Editing a minibinder against bacterial translation initiation factor IF-3

Target, IF-3 (possibly a single domain of it): MRRPRRGFPDRRHENEPRINHRIRKSPVRLIGAEGEQVGVVPIEEARSRAQEAGLDLVEVGANADPPVVKIMDWGKVKFERDKKAKESKKKATTIEVKEVKYRPTIDDHDFDIKTKRAERFLKEGKKVKVTIFFRYRQLRRPELGVQILDKVTQELSHIAIVESRSGLEGRQMVMILAPQSMAKPGQERAAAS

Starting binder, 63 residues: MSVIERLLEIDDDEEVINFIDYIEEYIDDELAEKLADIFFDGDVDAEEFVSKAIKEYREWRRR

Computed backbone of the complex, before any changes:
């Protein structure tokens, strides 16, 4: 039997459970949405039951023989799991970093709104990650991102220092701003252009 | 692969942008702009984007 791609061609799913049509083994031990043990059934019956319930079929016990699958709303379960993981990671951080995202083609009104948001975070003693994300067609105009980073730096120079700044890497440019109160002795303020 | 299945495979912010480009190219320009607004205006991460984008796509499809 030929497996699709050896190694890690799709790293996004390396540690994720198989769902729906990605479950290839048959038969499987099926657990219903309410936790009921349905028993060992062909994979086609398990898929049919999940479809009738309007839910997903999720492989929860890949190492079992037969593998264990459960009917559930995977989108909801994944969202709650990923939210908890992020909250735990944020609680471990002693210095809070807030992200503000800009389009390369941001207009003046939205620029002012976003930059005032960044200003508020800095005044609260938080670092700000300024990220500019490029759509495919915008990648030919990296100077648009540079102009935004320069303008943000200029407008926030009275309360912030530039801790780091990247060029275009993949789809994004990143700049980290720190409150001026975190500046080391002798560190210069962000320069006006 | 369905639009919902593509959304459920998104893991990071670059994949969000790639998905928005996919919607613009193959589905609908106005939907792509709404999805971009969700991502940028809310400063949401990829996981929150996916949750909101599923709801937005389902509403769009019903029209």
């Amino acid at each position: 039997m030929r497996r699709p791609r050896r190694g890690f061609p799709d790293r996004r799913h390396e540690n994720e459970p198989r769902i729906n049509h990605r479950i290839r083994k048959s038969p499987v031990r099926l657990i219903g949405a309410e936790g009921e043990q349905v028993g060992v059934v062909p994979i086609e019956e398990a898929r049919s039951r999940a479809q009738e319930a309007g839910l997903d079929l999720v492989e929860v016990g890949a190492n079992a023989d037969p593998p264990v699958v459960k009917i559930m709303d995977w989108g909801k379960v994944k969202f709650e799991r990923d939210k908890k993981a992020k909250e735990s990671k944020k609680k471990a951080t002693t210095i809070e970093v807030k992200e503000v995202k800009y389009r390369p083609t941001i207009d003046d009104h939205d620029f002012d709104i976003k930059t005032k948001r960044a200003e508020r975070f800095l005044k609260e003693g938080k670092k700000v990650k300024v990220t500019i994300f490029f759509r495919y067609r915008q990648l030919r105009r990296p100077e648009l991102g540079v102009q935004i980073l320069d303008k943000v730096t200029q407008e926030l120079s009275h309360i912030a220092i530039v801790e780091s700044r990247s060029g275009l890497e993949g789809r994004q440019m990143v700049m980290i701003l720190a409150p001026q109160s975190m500046a080391k002795p002798g560190q210069e303020r962000a320069a006006a252009s | 692969m369905s639009v919902i299945e593509r959304l459920l495979e998104i893991d990071d912010d670059e994949e969000v942008i790639n998905f928005i480009d996919y919607i613009e190219e193959y589905i609908d320009d106005e939907l792509a702009e709404k999805l971009a607004d969700i991502f940028f205006d809310g400063d949401v991460d990829a996981e929150e984007f996916v949750s909101k984008a599923i709801k937005e796509y389902r509403e769009w499809r019903r029209r």

The site is rich in positive charge. The target's Lys101, Arg103, Arg135 and Arg171, together with its aromatic Phe133, face the binder's second and third helices, while the first and fourth helices reach other patches of IF-3.

All structures and outcomes here are computed, not measured: changes in binding reflect how a structure prediction model scores each variant's interface. Each variant is made from the best design so far, called the parent.

1. What does F40Q + V44W do? Result: predicted affinity is far lower, and the parent stays. In the parent, Phe40 on helix 3 rests against the target's Lys101, Tyr102, Arg103 and Phe133, and loop residue Val44 makes a backbone hydrogen bond to that lysine. The variant has no reliable pose, so either the lost ring or the added bulk could be responsible.

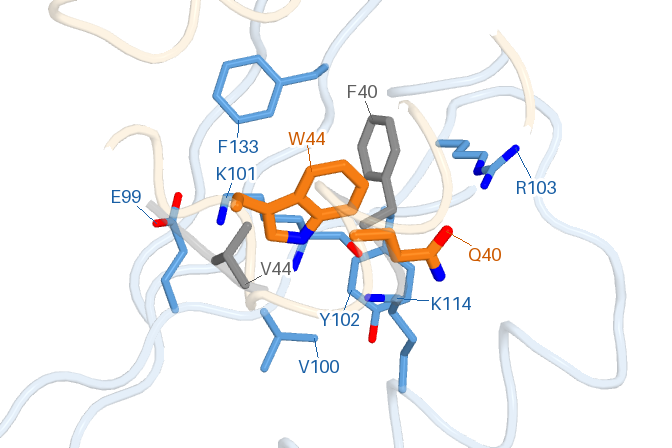
F40Q + V44W laid onto the parent's pose, with old side chains gray, new ones orange and target residues, including Lys101, Arg103 and Phe133, blue. Dashes in these pictures mark polar contacts in a single prediction; the discussion ignores those that don't recur across predictions.

2. How does A32S + A36E fare? Result: it ranks higher and becomes the parent. Both helix 3 alanines only grazed the target. Ser32 now hydrogen-bonds to target Arg135, and Glu36 forms salt bridges with target Arg103 and Arg135, although binder Glu33 loses its bridge to Arg135. Giving these arginines more polar partners plausibly explains the gain.

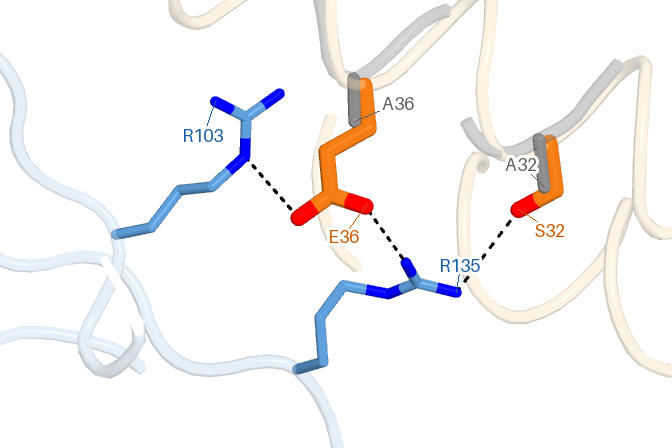
A32S + A36E beside target Arg103 and Arg135.

3. What about D13S + D29P + F39W? Result: the variant is far inferior by the score and is dropped. Binder Asp13 and Phe39 both lie against target Phe133 in the parent, while Asp29 has no lasting contact. Proline might disturb helix 3, but the model cannot place the variant reliably, leaving the cause open.

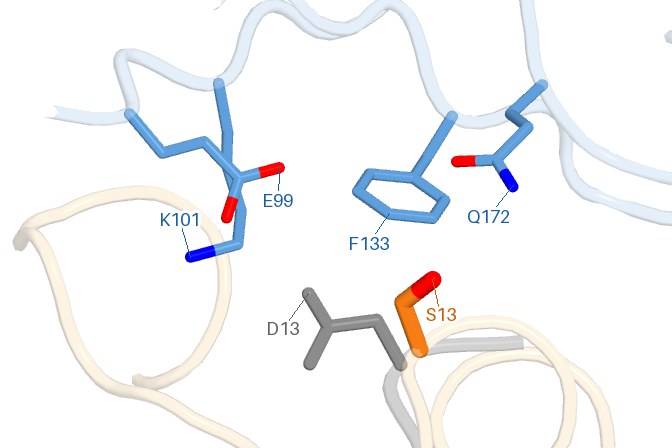
D13S laid onto the parent's pose, near target Glu99 and Phe133.

4. What follows from I17R + D21N + E24D? Result: binding is much less likely, by the model. On the parent's helix 2, Ile17 lies against target Phe133, Asp21 pairs with target Arg135 and Arg171, and Glu24 with target Arg135 and Arg137. No dependable pose emerges; adding a positive charge and removing a negative one probably suits this basic patch poorly.

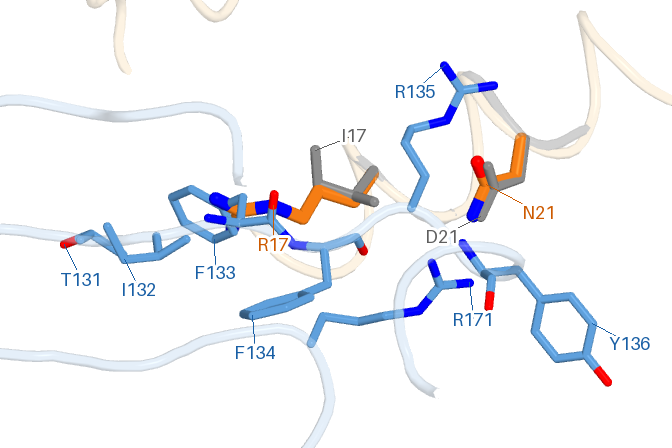
I17R + D21N laid onto the parent's pose, near target Phe133, Arg135 and Arg171.

5. How does I17K + F40M compare? Result: it ranks far lower. Both edits replace hydrophobic side chains that meet target Phe133, and the new pose is uncertain. Lysine may be repelled by the target's arginines, and methionine may be a poor substitute for a flat ring.

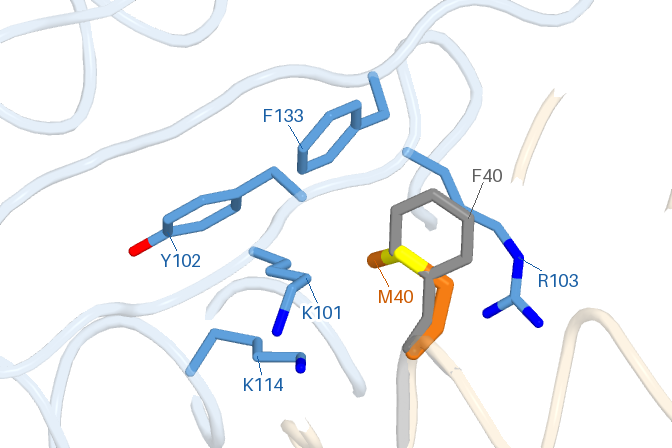
F40M laid onto the parent's pose, near target Lys101, Tyr102, Arg103 and Phe133.

6. What happens with D13K + I20Q + E24W? Result: the set is predicted to diminish binding sharply. The parent's Ile20 leans on target Arg135, which its Glu24 also engages. The variant cannot be placed with confidence, but tryptophan cannot keep the glutamate's salt bridges, and a less acidic helix 2 is a likely handicap.

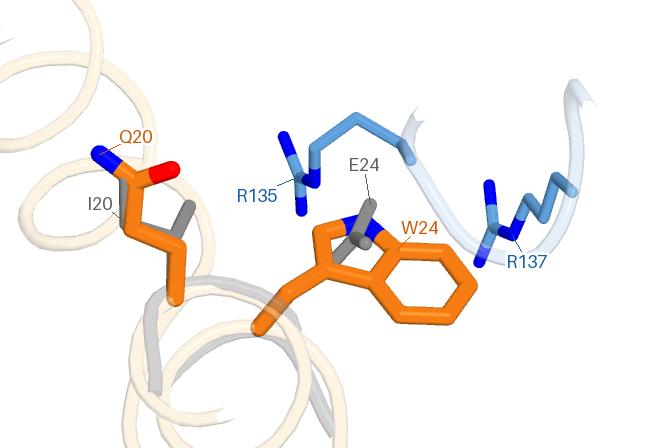
I20Q + E24W laid onto the parent's pose, beside target Arg135 and Arg137.

7. What is the effect of E14W + D41Q + D43I? Result: predicted affinity is much lower. Binder Asp41 formed a salt bridge with target Arg103, and Asp43 with target Lys114 and Arg117. In a shifted pose, Gln41 has no stable partner, Ile43 merely rests on Arg117, and Trp14 skims target Phe133 and Arg171. The lost charge pairs probably matter.

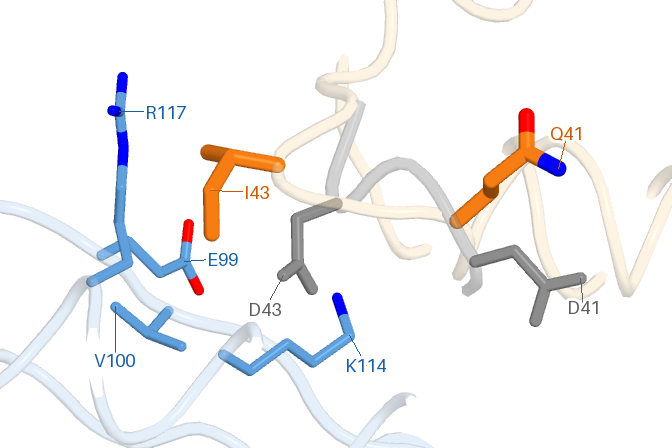
D41Q + D43I with the parent laid onto the new pose, near target Lys114 and Arg117.

8. Where does D21Q + E24D + D41Q rank? Result: far lower than the parent. All three original side chains pair with target arginines. Two become neutral and one shorter, which may weaken that attraction, though there is no trustworthy pose to confirm it.

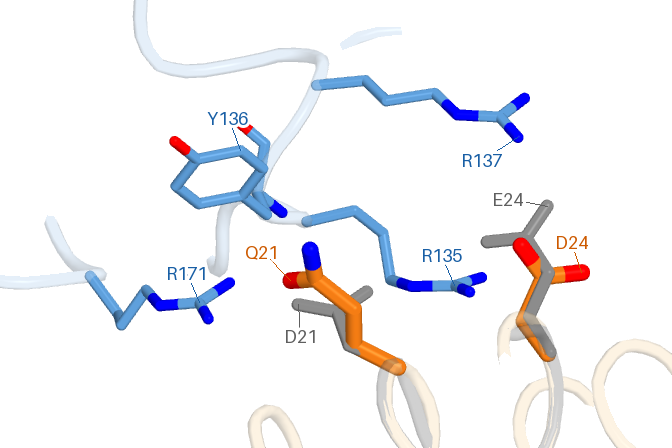
D21Q + E24D laid onto the parent's pose, near target Arg135, Arg137 and Arg171.

9. And D21S + E24L + F39Y? Result: this variant is much less likely to bind, by the model. It removes both helix 2 acids that pair with target Arg135 and adds a hydroxyl to the ring beside target Lys101 and Phe133. Its pose is unreliable, so blaming the missing charges is an inference.

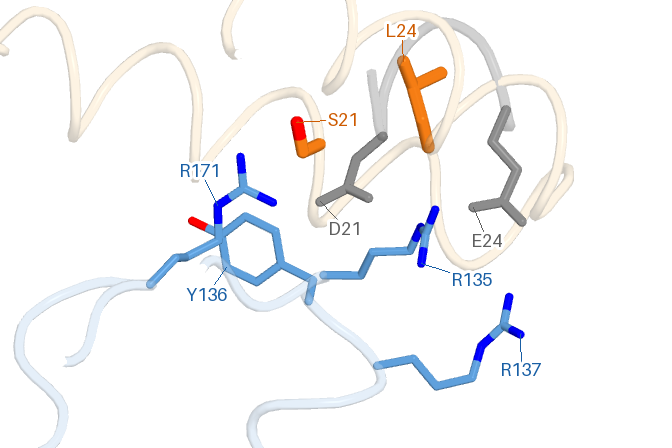
D21S + E24L with target Arg135, Tyr136, Arg137 and Arg171.

10. What does E9D + D13G + S51Y do? Result: it is superior by the score and is carried forward. The parent's Glu9 and Ser51 had no lasting contacts; Asp9 now forms a salt bridge with target Arg22, and Tyr51 on helix 4 lies across target Gly75, Lys76 and Phe79. Gly13 removes an acid that sat near target Glu99, possibly easing repulsion. Any of the three could contribute.

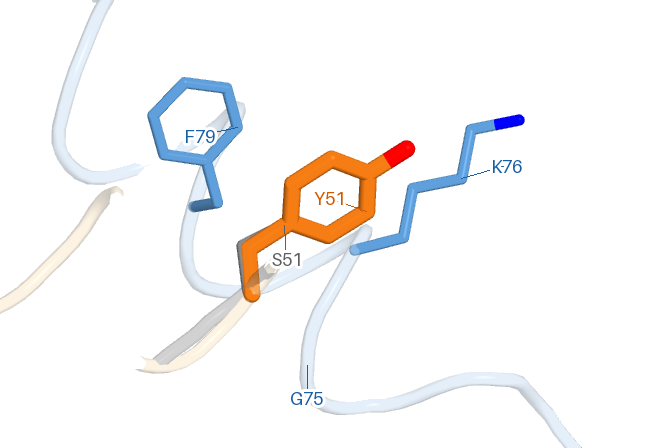
S51Y with the parent laid onto the new pose, beside target Gly75, Lys76 and Phe79.

11. How does M1Q + I17M + F39W fare? Result: it is predicted to boost binding and becomes the parent. Flexible Met17 keeps isoleucine's contacts and also reaches target Phe134, while Trp39 sets a larger ring against target Lys101 and Phe133. Gln1 makes no steady contact. Fuller packing may outweigh the hydrogen bonds that binder Asp43 loses to Lys101. F39W also appeared in variant 3, so its accompanying edits or parent seem to matter.

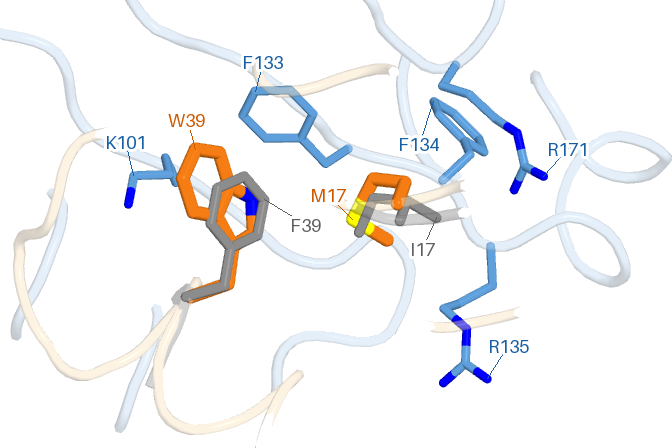
I17M + F39W with target Lys101, Phe133, Phe134, Arg135 and Arg171.

12. What about L8F + E14L? Result: predicted affinity is lower, and the parent stays. Binder Leu8 meets target Ile19 and Trp74, and Phe8 adds target Asp56 and Gly75. Leu14 still touches target Arg171 and adds Gln172, but binder Met17 loses contact with that arginine. This loss, or removing an acid near Arg171, may outweigh the extra packing.

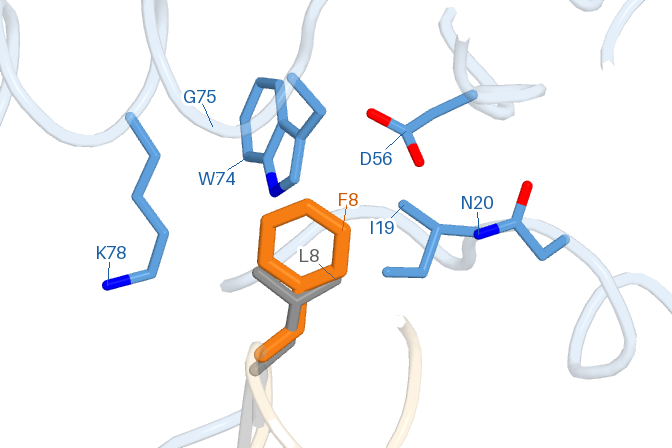
L8F near target Ile19, Asp56, Trp74 and Gly75.

13. How does N18W + D37Y compare? Result: it ranks about level with the parent and is not kept. Trp18 trades a hydrogen bond to target Arg171 for packing against it and target Pro4, while Tyr37 gives up a salt bridge to target Arg103. Binder Glu15 gains one with target Arg6, so gains and losses may cancel.

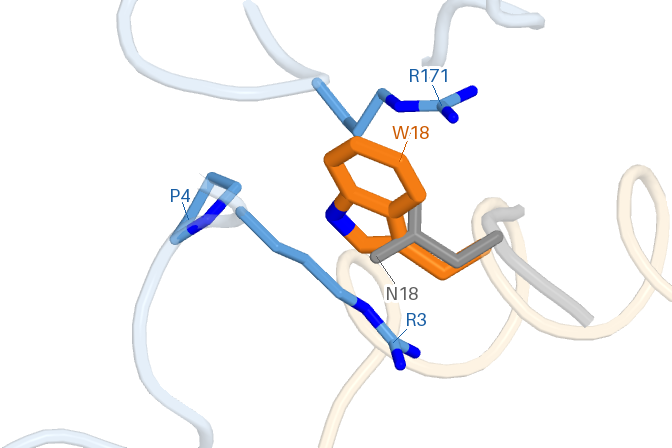
N18W with target Arg3, Pro4 and Arg171.

14. What happens with D21Q + D45W? Result: the variant is far inferior by the score. Gln21 only brushes target Arg135, Tyr136 and Arg171, which aspartate held through salt bridges and a hydrogen bond, and binder Met17 and Ile20 lose some packing. Loop residue Trp45 lies against target Lys83 and Lys86 but gives up the bridge to Lys86. Either lost acid could be costly.

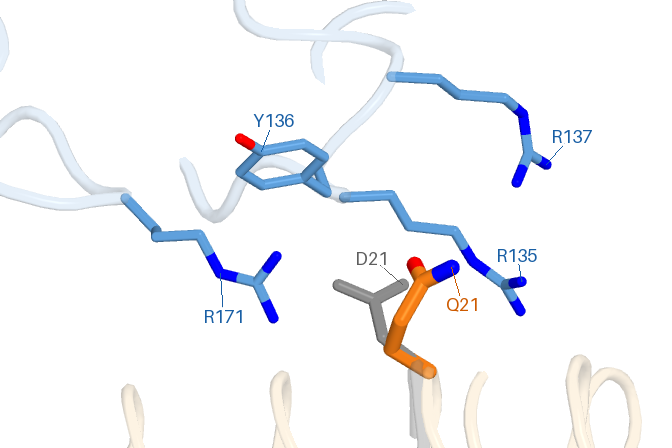
D21Q with target Arg135, Tyr136, Arg137 and Arg171.

15. What follows from D9L + E14H + V44Q? Result: predicted affinity is far lower. Leu9 loses the salt bridge to target Arg22, and Gln44 the backbone hydrogen bond to target Lys101. His14 bonds to the backbone of target Glu169 and Arg171, but the pose shifts and binder Met17 and Ser32 let go of target Arg135, apparently a poor exchange.

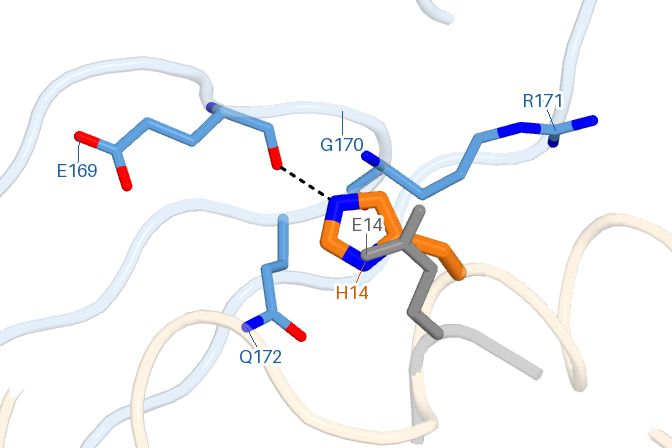
E14H beside target Glu169, Gly170, Arg171 and Gln172.

16. Where does V44P + E48M rank? Result: far lower, so the parent stays. Binder Val44's backbone bond to target Lys101 disappears, as does Glu48's contact with target Phe79. The binder shifts, again parting its Met17 and Ser32 from target Arg135. Proline lacks a backbone amide hydrogen and may reshape the loop, though its effect is not isolated.

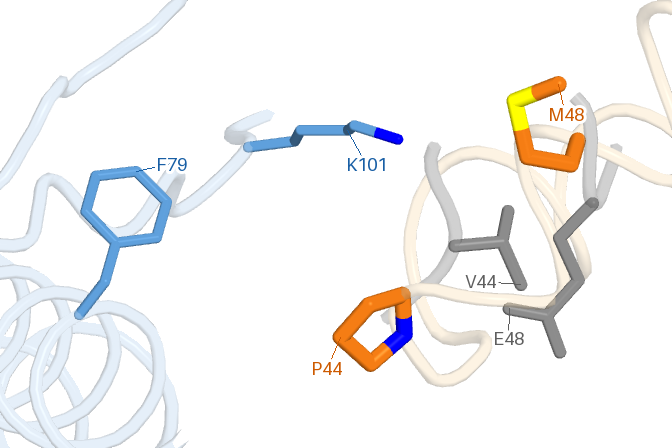
V44P + E48M with target Phe79 and Lys101.

The best design is variant 11, which ranks far higher than the start and carries M1Q + E9D + D13G + I17M + A32S + A36E + F39W + S51Y.

Final sequence: QSVIERLLDIDDGEEVMNFIDYIEEYIDDELSEKLEDIWFDGDVDAEEFVYKAIKEYREWRRR

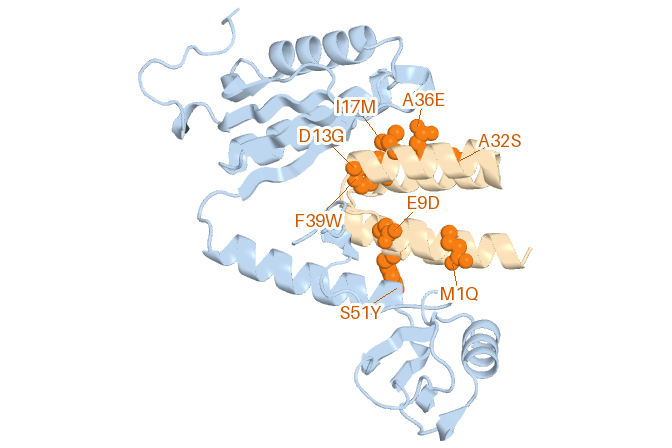
The final complex, with the target pale blue, the binder pale orange and side chains that differ from the start as orange spheres.

What does this target want from a binder? The predictions favor a hydrophobic center ringed by acids. The binder's Met17, Trp39 and Phe40 cover target Phe133, with both aromatics also against target Lys101. Acids at binder positions 21, 24, 36 and 41 engage the target's Arg103, Arg135, Arg137 and Arg171, supported by a small polar side chain at 32. Farther out, binder Asp9 and Asp45 pair with target Arg22 and Lys86, and binder Tyr51 covers target Phe79.

The predictions disfavor stripping away those acids, putting a positive charge at binder position 17, or replacing Phe40 or Val44, whose backbone bonds to target Lys101. Extra bulk alone is no guarantee of a higher rank. Because every variant combines edits, these preferences are inferred from patterns across variants.